Side chain choices in a nanobody against the Era G domain

The nanobody covers a mostly helical surface on the G domain of GTPase Era from Campylobacter lari, along with a neighbouring strand and its flanking loops. The patch mixes leucines and isoleucines with lysines and other polar residues.

Target sequence: KSGFVSIVGRTNAGKSSILNSLLEEKIAMVSHKQNATRRKINAIIMHEKNQVIFIDTPGLHASSKAINQLMIDLAIKSIADCDVILFVASIYDDIIDYENFLKLNPKVPHIVLINKVDLADKKTLLSKLAQYNQFSSYFSAIIPYSIKQKFHKKILLDELVKYLPE

Starting nanobody: EVQLLESGGGEVQPGGSLRLSCAASGFISNKYSMSWYRQAPGKQREWVSTIDYDGDTAYAESVKGRFTISRDNAKNTLYLQMSSLRAEDTAVYYCAAVEQPGPNYDYVYRPGLVYWGQGTLVTVKP

This is the structural model for those sequences.
């Protein structure tokens, strides 16, 4: 299988750390090349004969005073130009970040990745999982994640591949 | 088929108490975490409390110290003991069960693992 994954989430959620950790384990290319659909590629990761292509998501976060409809439309188009969305939030982020993401009305499947779970106790994780589970009609999966756990990387890639064509 | 049926809702004065029950049928295993959610009129549903497969509990900050979640495995029933009730606690309360394949949280959680009850109304009179 081969396909495109858009990574979204707040700046401090750990998106770059996740990508860098995945790149350490795989043959990857960091590129600003655009394909025929004008998608900027951040990384290409090979997983068990599958090609997982992480694409750039244009800056979705502008001050509330500076946000205009063109910037919103570009963000929505970028999300719609992928096979699956990876929504990244840290274990300490407020659920409002996900609620705001849902307001964009994403048209492709998305996975919630709850990052930095190694920093939290069991009760904190239980609480956060329950908070996301109320939105079970929207997400395709929730993955508790730590870049320190090698098997979490495998779980993430296995899940992403399920949504890729071919 | 897994079915969840809430009961115990009703009208109560501020400061009062209620005990909600959620009877489960069709459950194949005790490997479910169980939760209460609530939805006030015109608002989004919000999480209230969870008790997991191991019996560990978690509570929303707004209900900590006032609500107690528990389960009776022999009766396959989830409870929410509510005390010191306030007007903002008025809502339809929903029971939910999420399949939890093991005692840790290192798994993929899918929507097909979530079951919902139909809700029971709690009204705290002004």
């Amino acid at each position: 299988k081969s396909g495109f994954v858009s990574i979204v989430g707040r700046t401090n959620a750990g998106k770059s750390s996740i990508l860098n950790s995945l790149l350490e384990e795989k043959i990857a290319m960091v590129s600003h090349k655009q394909n025929a659909t004008r998608r900027k590629i951040n990384a290409i990761i090979m997983h068990e004969k599958n090609q997982v292509i992480f694409i750039d998501t244009p800056g979705l976060h502008a001050s509330s005073k500076a946000i205009n409809q063109l910037m919103i439309d570009l963000a929505i188009k970028s999300i719609a130009d992928c096979d699956v969305i990876l929504f990244v939030a840290s274990i300490y982020d407020d659920i409002i970040d996900y609620e705001n993401f849902l307001k964009l009305n994403p048209k492709v499947p998305h996975i919630v990745l709850i990052n930095k779970v190694d920093l939290a106790d069991k009760k904190t994780l239980l609480s956060k999982l329950a908070q996301y589970n109320q939105f079970s009609s929207y997400f395709s999966a929730i993955i508790p994640y730590s870049i320190k756990q090698k098997f979490h990387k495998k779980i993430l890639l296995d899940e992403l591949v399920k949504y890729l064509p071919e | 088929e897994v079915q969840l049926l809430e009961s115990g809702g009703g009208e109560v004065q501020p400061g009062g108490s209620l005990r909600l029950s959620c009877a489960a049928s069709g459950f194949i295993s005790n490997k479910y975490s169980m939760s209460w959610y609530r939805q006030a009129p015109g608002k989004q549903r919000e999480w209230v409390s969870t008790i997991d497969y191991d019996g560990d509990t978690a509570y929303a900050e707004s209900v900590k110290g006032r609500f107690t979640i528990s389960r009776d495995n022999a009766k396959n029933t989830l409870y929410l003991q509510m005390s010191s009730l306030r007007a903002e606690d008025t809502a339809v309360y929903y029971c939910a069960a999420v399949e939890q394949p093991g005692p840790n949280y290192d798994y993929v959680y899918r929507p097909g693992l979530v079951y919902w009850g139909q809700g029971t109304l709690v009204t705290v009179k002004p």

All structures and effects on binding here are a prediction model's presumably reasonable guesses, not measurements. Numbering is sequential along each chain, with no antibody scheme. Each step is compared with the reference, the best design so far, which is initially the starting nanobody.

Step 1 makes Y105F/V108K in CDR3, and predicted binding is reduced. The binder's Tyr105 lies against target Lys122, Leu125, Leu126 and Leu129; phenylalanine keeps only Leu125 and adds Pro144. Lys108 trades valine's contact with target Ile143 for a salt bridge to Glu159, but sits near the like-charged Lys162. Lost packing or repulsion could be responsible.

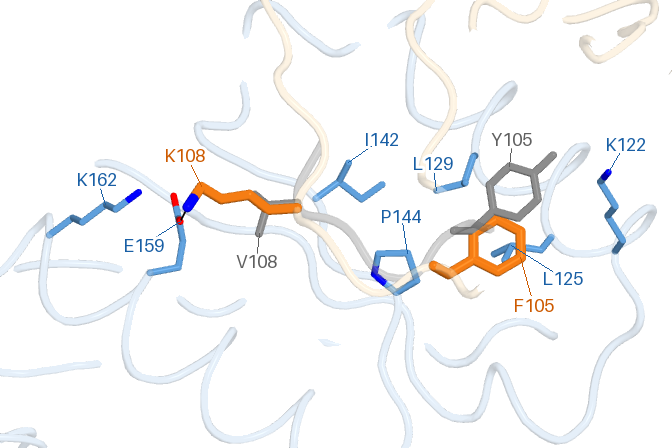
Y105F/V108K, with old side chains in gray, new ones in orange, and target residues including Leu125, Glu159 and Lys162 in blue. Here and below, any dashes link polar atoms that lie close in one sampled model; a bond that most other predictions lack is treated as absent in the text.

With Y105W/Y109V in step 2, predicted binding is unchanged. Trp105 retains target Leu125 and Leu129 but leaves Lys122 and Leu126. Val109 loses tyrosine's contacts with target Leu129 and Pro144 while keeping the hydrogen bond to Ile142, which joins backbones and needs no particular side chain.

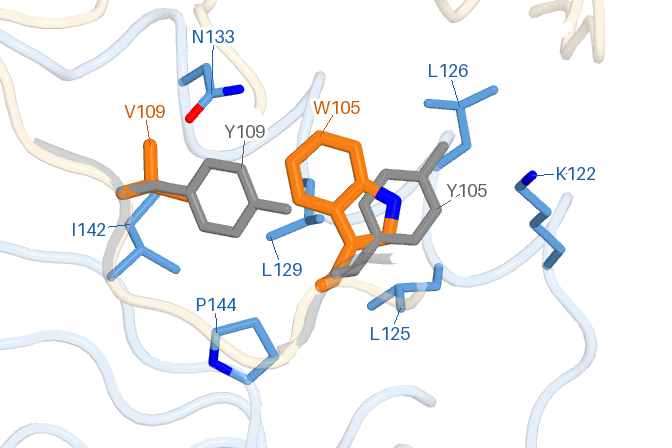
Y105W/Y109V beside target Leu125, Leu129, Ile142 and Pro144.

Step 3, T57S/V114L, leaves the modelled interface about level. Binder position 57 only grazes the target before and after, while the longer Leu114 meets target Asn133 in place of Ser136, apparently an even trade.

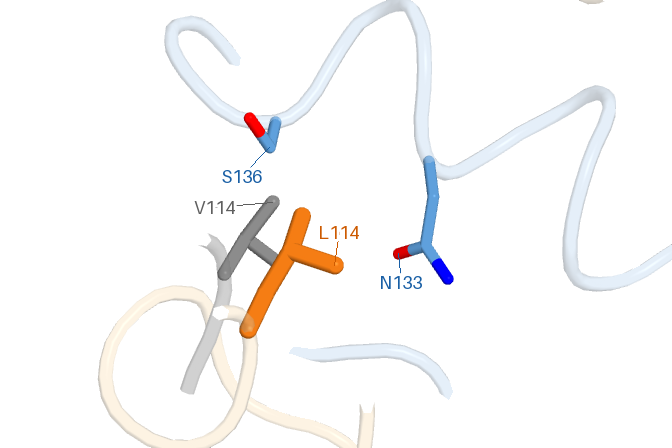
V114L with target Asn133 and Ser136.

T57I/Y109F, step 4, is expected to make little difference. Ile57 remains peripheral, and Phe109 reproduces tyrosine's contacts with target Leu129, Pro144 and Ile142, suggesting that the hydroxyl is dispensable here.

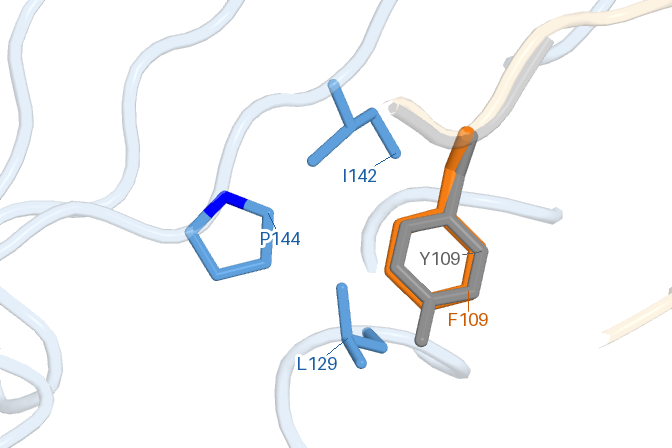
Y109F with target Leu129, Ile142 and Pro144.

For T50F/A58F in step 5, the predicted effect is negative. Both CDR2 rings reach further: Phe50 adds target Ser127 and Ala130 to Leu126, and Phe58 adds Lys123 to Ser127. However, the binder's Trp47 loses target Ser127, and its Asp52 loses Lys122 and Leu126, so the bulk may displace neighbours.

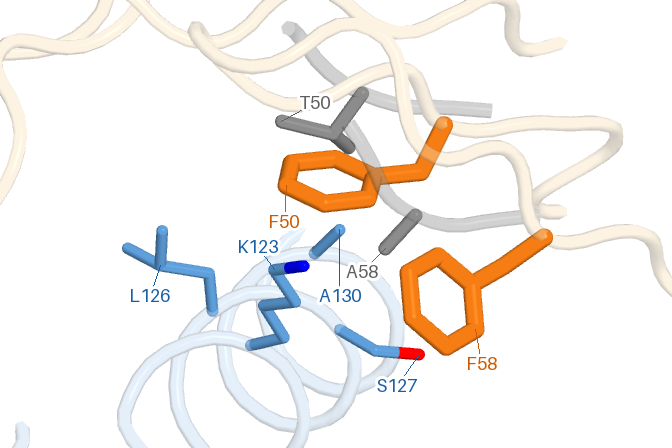
T50F/A58F against target Lys123, Leu126, Ser127 and Ala130.

Step 6 brings S29F/D52L, and the modelled interface improves. Position 29 in CDR1 makes no lasting contact either way. In CDR2, Leu52 gives up aspartate's salt bridge to target Lys122 and rests against Lys123 and Leu126; the binder's Asp56 also loses its bridge. Leucine plausibly suits a surface of leucine and lysine hydrocarbon stems, although neither mutation is tested alone. Both enter the reference.

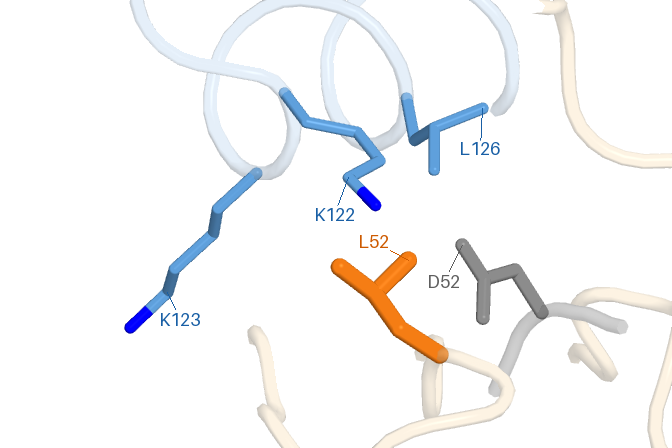
D52L near target Lys122, Lys123 and Leu126.

In step 7, A58D/Q100E has a neutral predicted effect. Asp58 turns alanine's glancing contact with target Ser127 into a hydrogen bond, while position 100 in CDR3, previously unengaged, just brushes target Lys122 and Leu126. Neither mutation is kept.

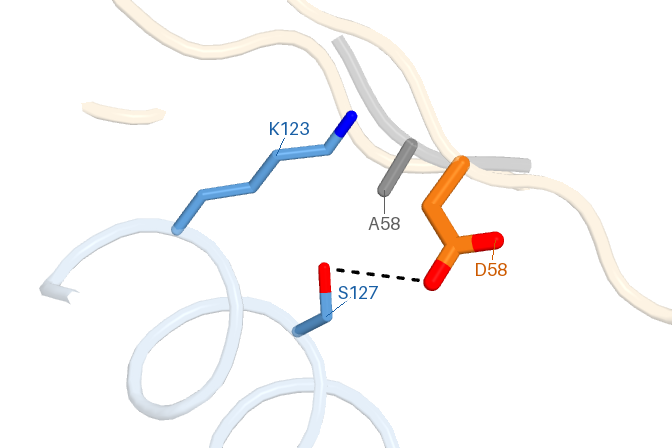
A58D with target Lys123 and Ser127.

Step 8, A58D/D106E, is expected to hurt. Asp58 again bonds to target Ser127, and the longer Glu106 in CDR3 reaches target Ile155 as well as Phe151. Meanwhile, the binder's Tyr37 and Tyr109 lose hydrogen bonds to target Asn133, which may outweigh those gains.

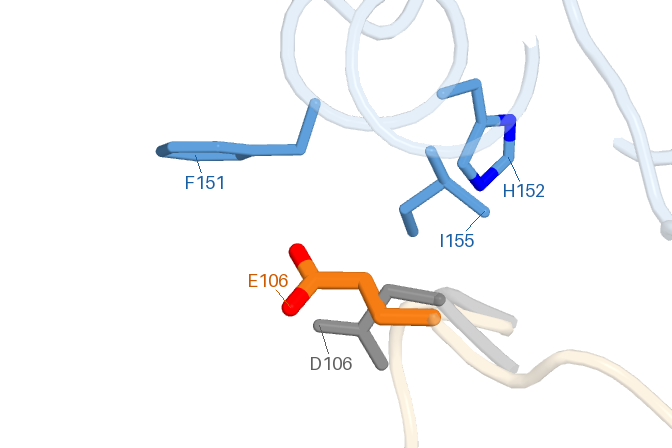
D106E with target Phe151, His152 and Ile155.

Predicted binding holds steady with L52D/D56I in step 9. Back as aspartate, position 52 keeps target Leu126 but loses Lys123, while Ile56 settles against Lys122 and Lys123, where aspartate had little contact. One hydrophobic CDR2 side chain may be standing in for another. The reference retains Leu52.

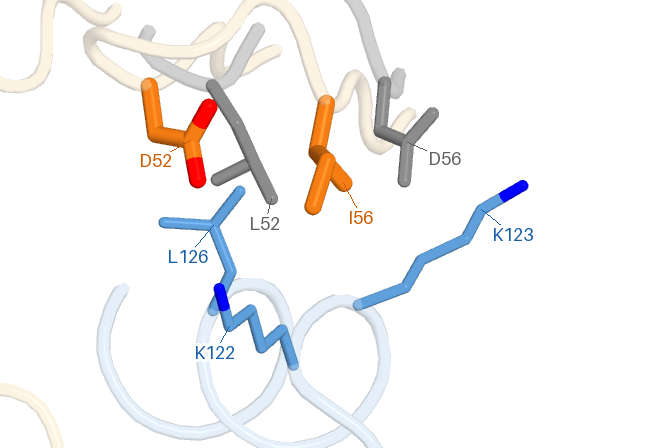
L52D/D56I beside target Lys122, Lys123 and Leu126.

Step 10 introduces V98L/Q100E in CDR3, and predicted binding is improved. Neither old residue touches the target consistently. Leu98 now skims target Leu126 and Leu129, while Glu100 lies along Lys122 and Leu126 and forms a salt bridge with the lysine. Q100E makes no such bridge in step 7, so its value may depend on its partner. Both mutations are carried forward.

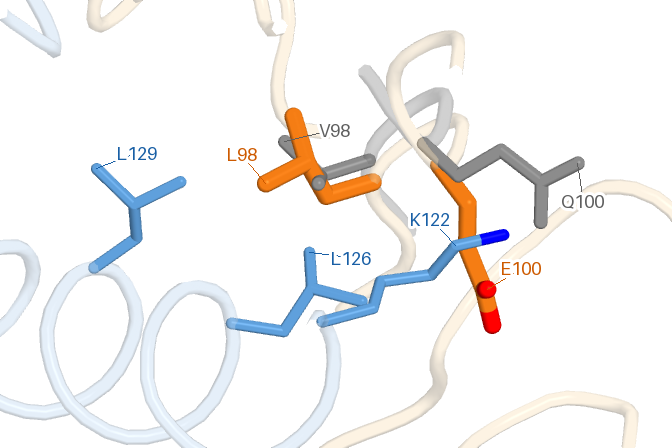
V98L/Q100E with target Lys122, Leu126 and Leu129.

With V108H/Y109M in step 11, the modelled interface deteriorates sharply. His108 keeps target Ile143 and adds Ile155. Met109 preserves the backbone bond to target Ile142 but loses Phe139 and the hydrogen bond to Asn133. A polar ring may fit poorly against the isoleucines, though the contacts hardly explain so large a drop.

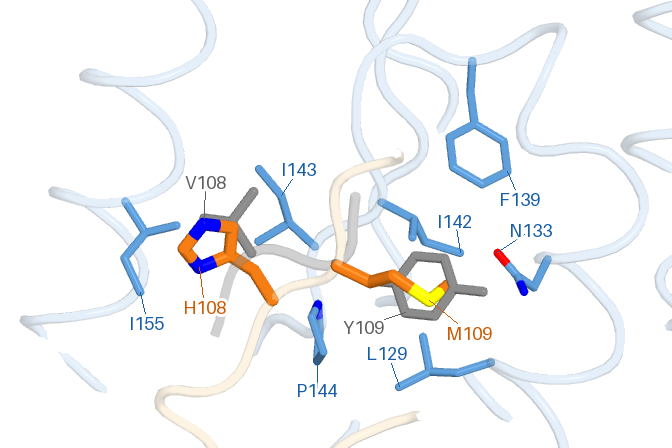
V108H/Y109M among target Asn133, Phe139, Ile143 and Ile155.

Step 12 pairs Y109M/V114L, and the predicted effect is negative. Met109 loses tyrosine's packing and hydrogen bond with target Asn133, which Leu114 now contacts more fully than valine did. The binder's Arg45 also loses hydrogen bonds to target Asn133 and Ser136. Since V114L is tolerated in step 3, the combination or the changed background may matter.

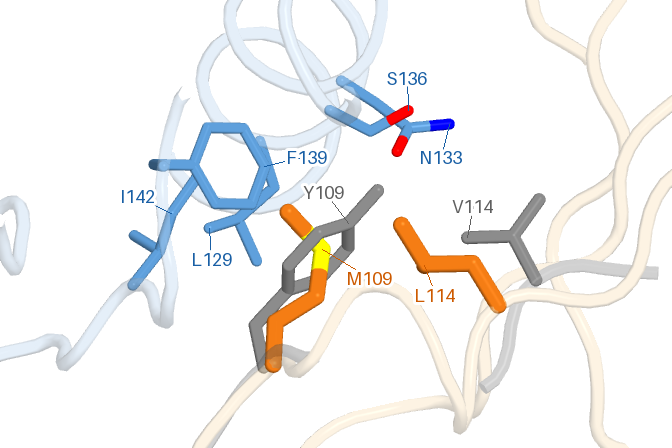
Y109M/V114L near target Leu129, Asn133, Ser136 and Phe139.

Y109M/R110T in step 13 leaves predicted binding unchanged, and the reference stands. Met109 keeps tyrosine's packing partners, though not its hydrogen bond to target Asn133. Thr110 loses arginine's salt bridge to target Glu159 but also escapes Lys162, so the electrostatic changes may cancel. Methionine's acceptability here casts suspicion on His108 in step 11, without isolating it.

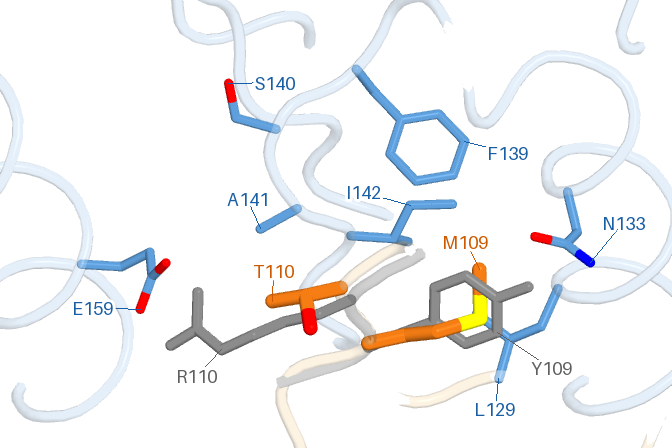
Y109M/R110T with target Asn133, Ser140, Ile142 and Glu159.

Step 14, Y53S/Y107W, is expected neither to help nor to hurt. Ser53 in CDR2 drops a faint contact with target Lys122. In CDR3, Trp107 leans on target Leu129 and Pro144, where tyrosine only skimmed the strand, but losses at the binder's Arg45 and Asp106 may offset this.

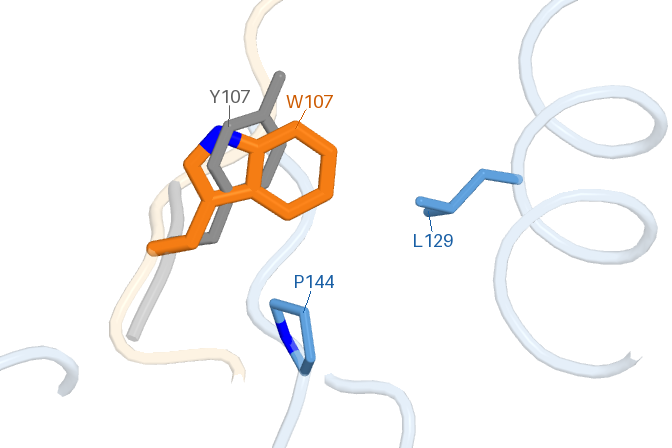
Y107W with target Leu129 and Pro144.

For Y107V/L113D in step 15, the predicted effect is positive. Val107 replaces tyrosine's loose contacts with a steady one on target Pro144, while position 113, also in CDR3, has no lasting contact before or after. The binder's Pro101 gains target Lys122 and its Asp106 gains Ile155, although hydrogen bonds to target Asn133 disappear. A compact valine may let the loop settle, but the credit cannot be divided. Both mutations are kept.

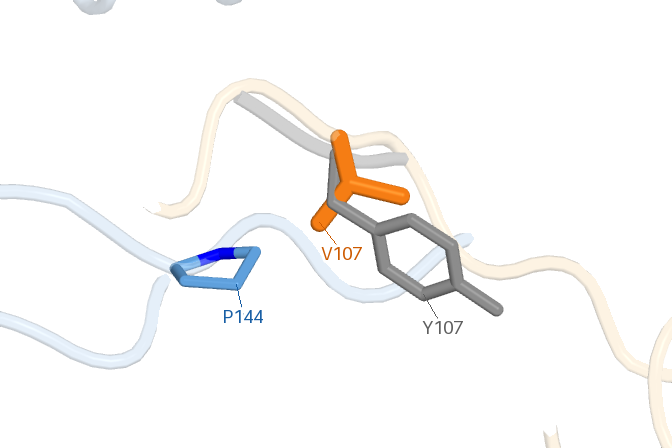
Y107V beside target Pro144.

The best design overall carries S29F/D52L/V98L/Q100E/Y107V/L113D. Its predicted binding is greatly improved over the start, and its interface is modelled with confidence.

Final nanobody: EVQLLESGGGEVQPGGSLRLSCAASGFIFNKYSMSWYRQAPGKQREWVSTILYDGDTAYAESVKGRFTISRDNAKNTLYLQMSSLRAEDTAVYYCAALEEPGPNYDVVYRPGDVYWGQGTLVTVKP

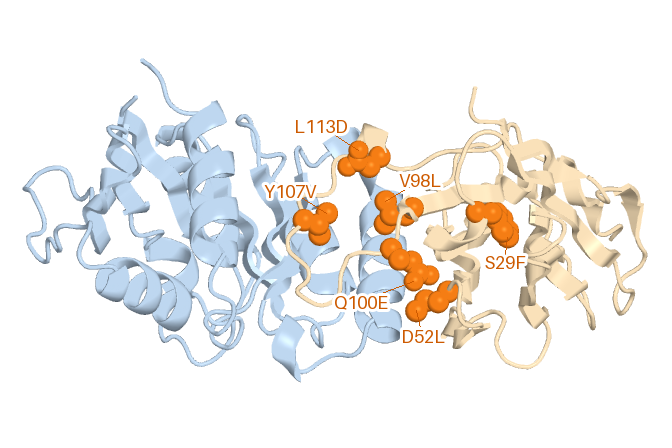
The whole final complex, with the target pale blue, the binder pale orange and side chains that differ from the start as orange spheres.

For this target, the predictions favor aliphatic side chains over its hydrophobic patches: binder Leu52 on target Leu126 and the nearby lysines, Leu98 on Leu129, Val107 on Pro144 and Val108 on Ile143. They also favor an acid at binder position 100, alongside Leu98, to pair with target Lys122. The framework's Tyr37 and Trp47 cover the helix around target Ala130 and Gln134, while the binder's aromatic Tyr105 covers target Val117 and Leu125. Binder position 109 keeps its backbone bond to target Ile142 with every side chain tried, though no variant replacing its tyrosine comes out ahead.

The predictions disfavor the variants with phenylalanines at both binder positions 50 and 58, lysine or histidine at 108, A58D/D106E or Y109M/V114L. Because the mutations come in pairs, each single-position preference is an inference, and any new contact is best weighed against what its neighbours lose.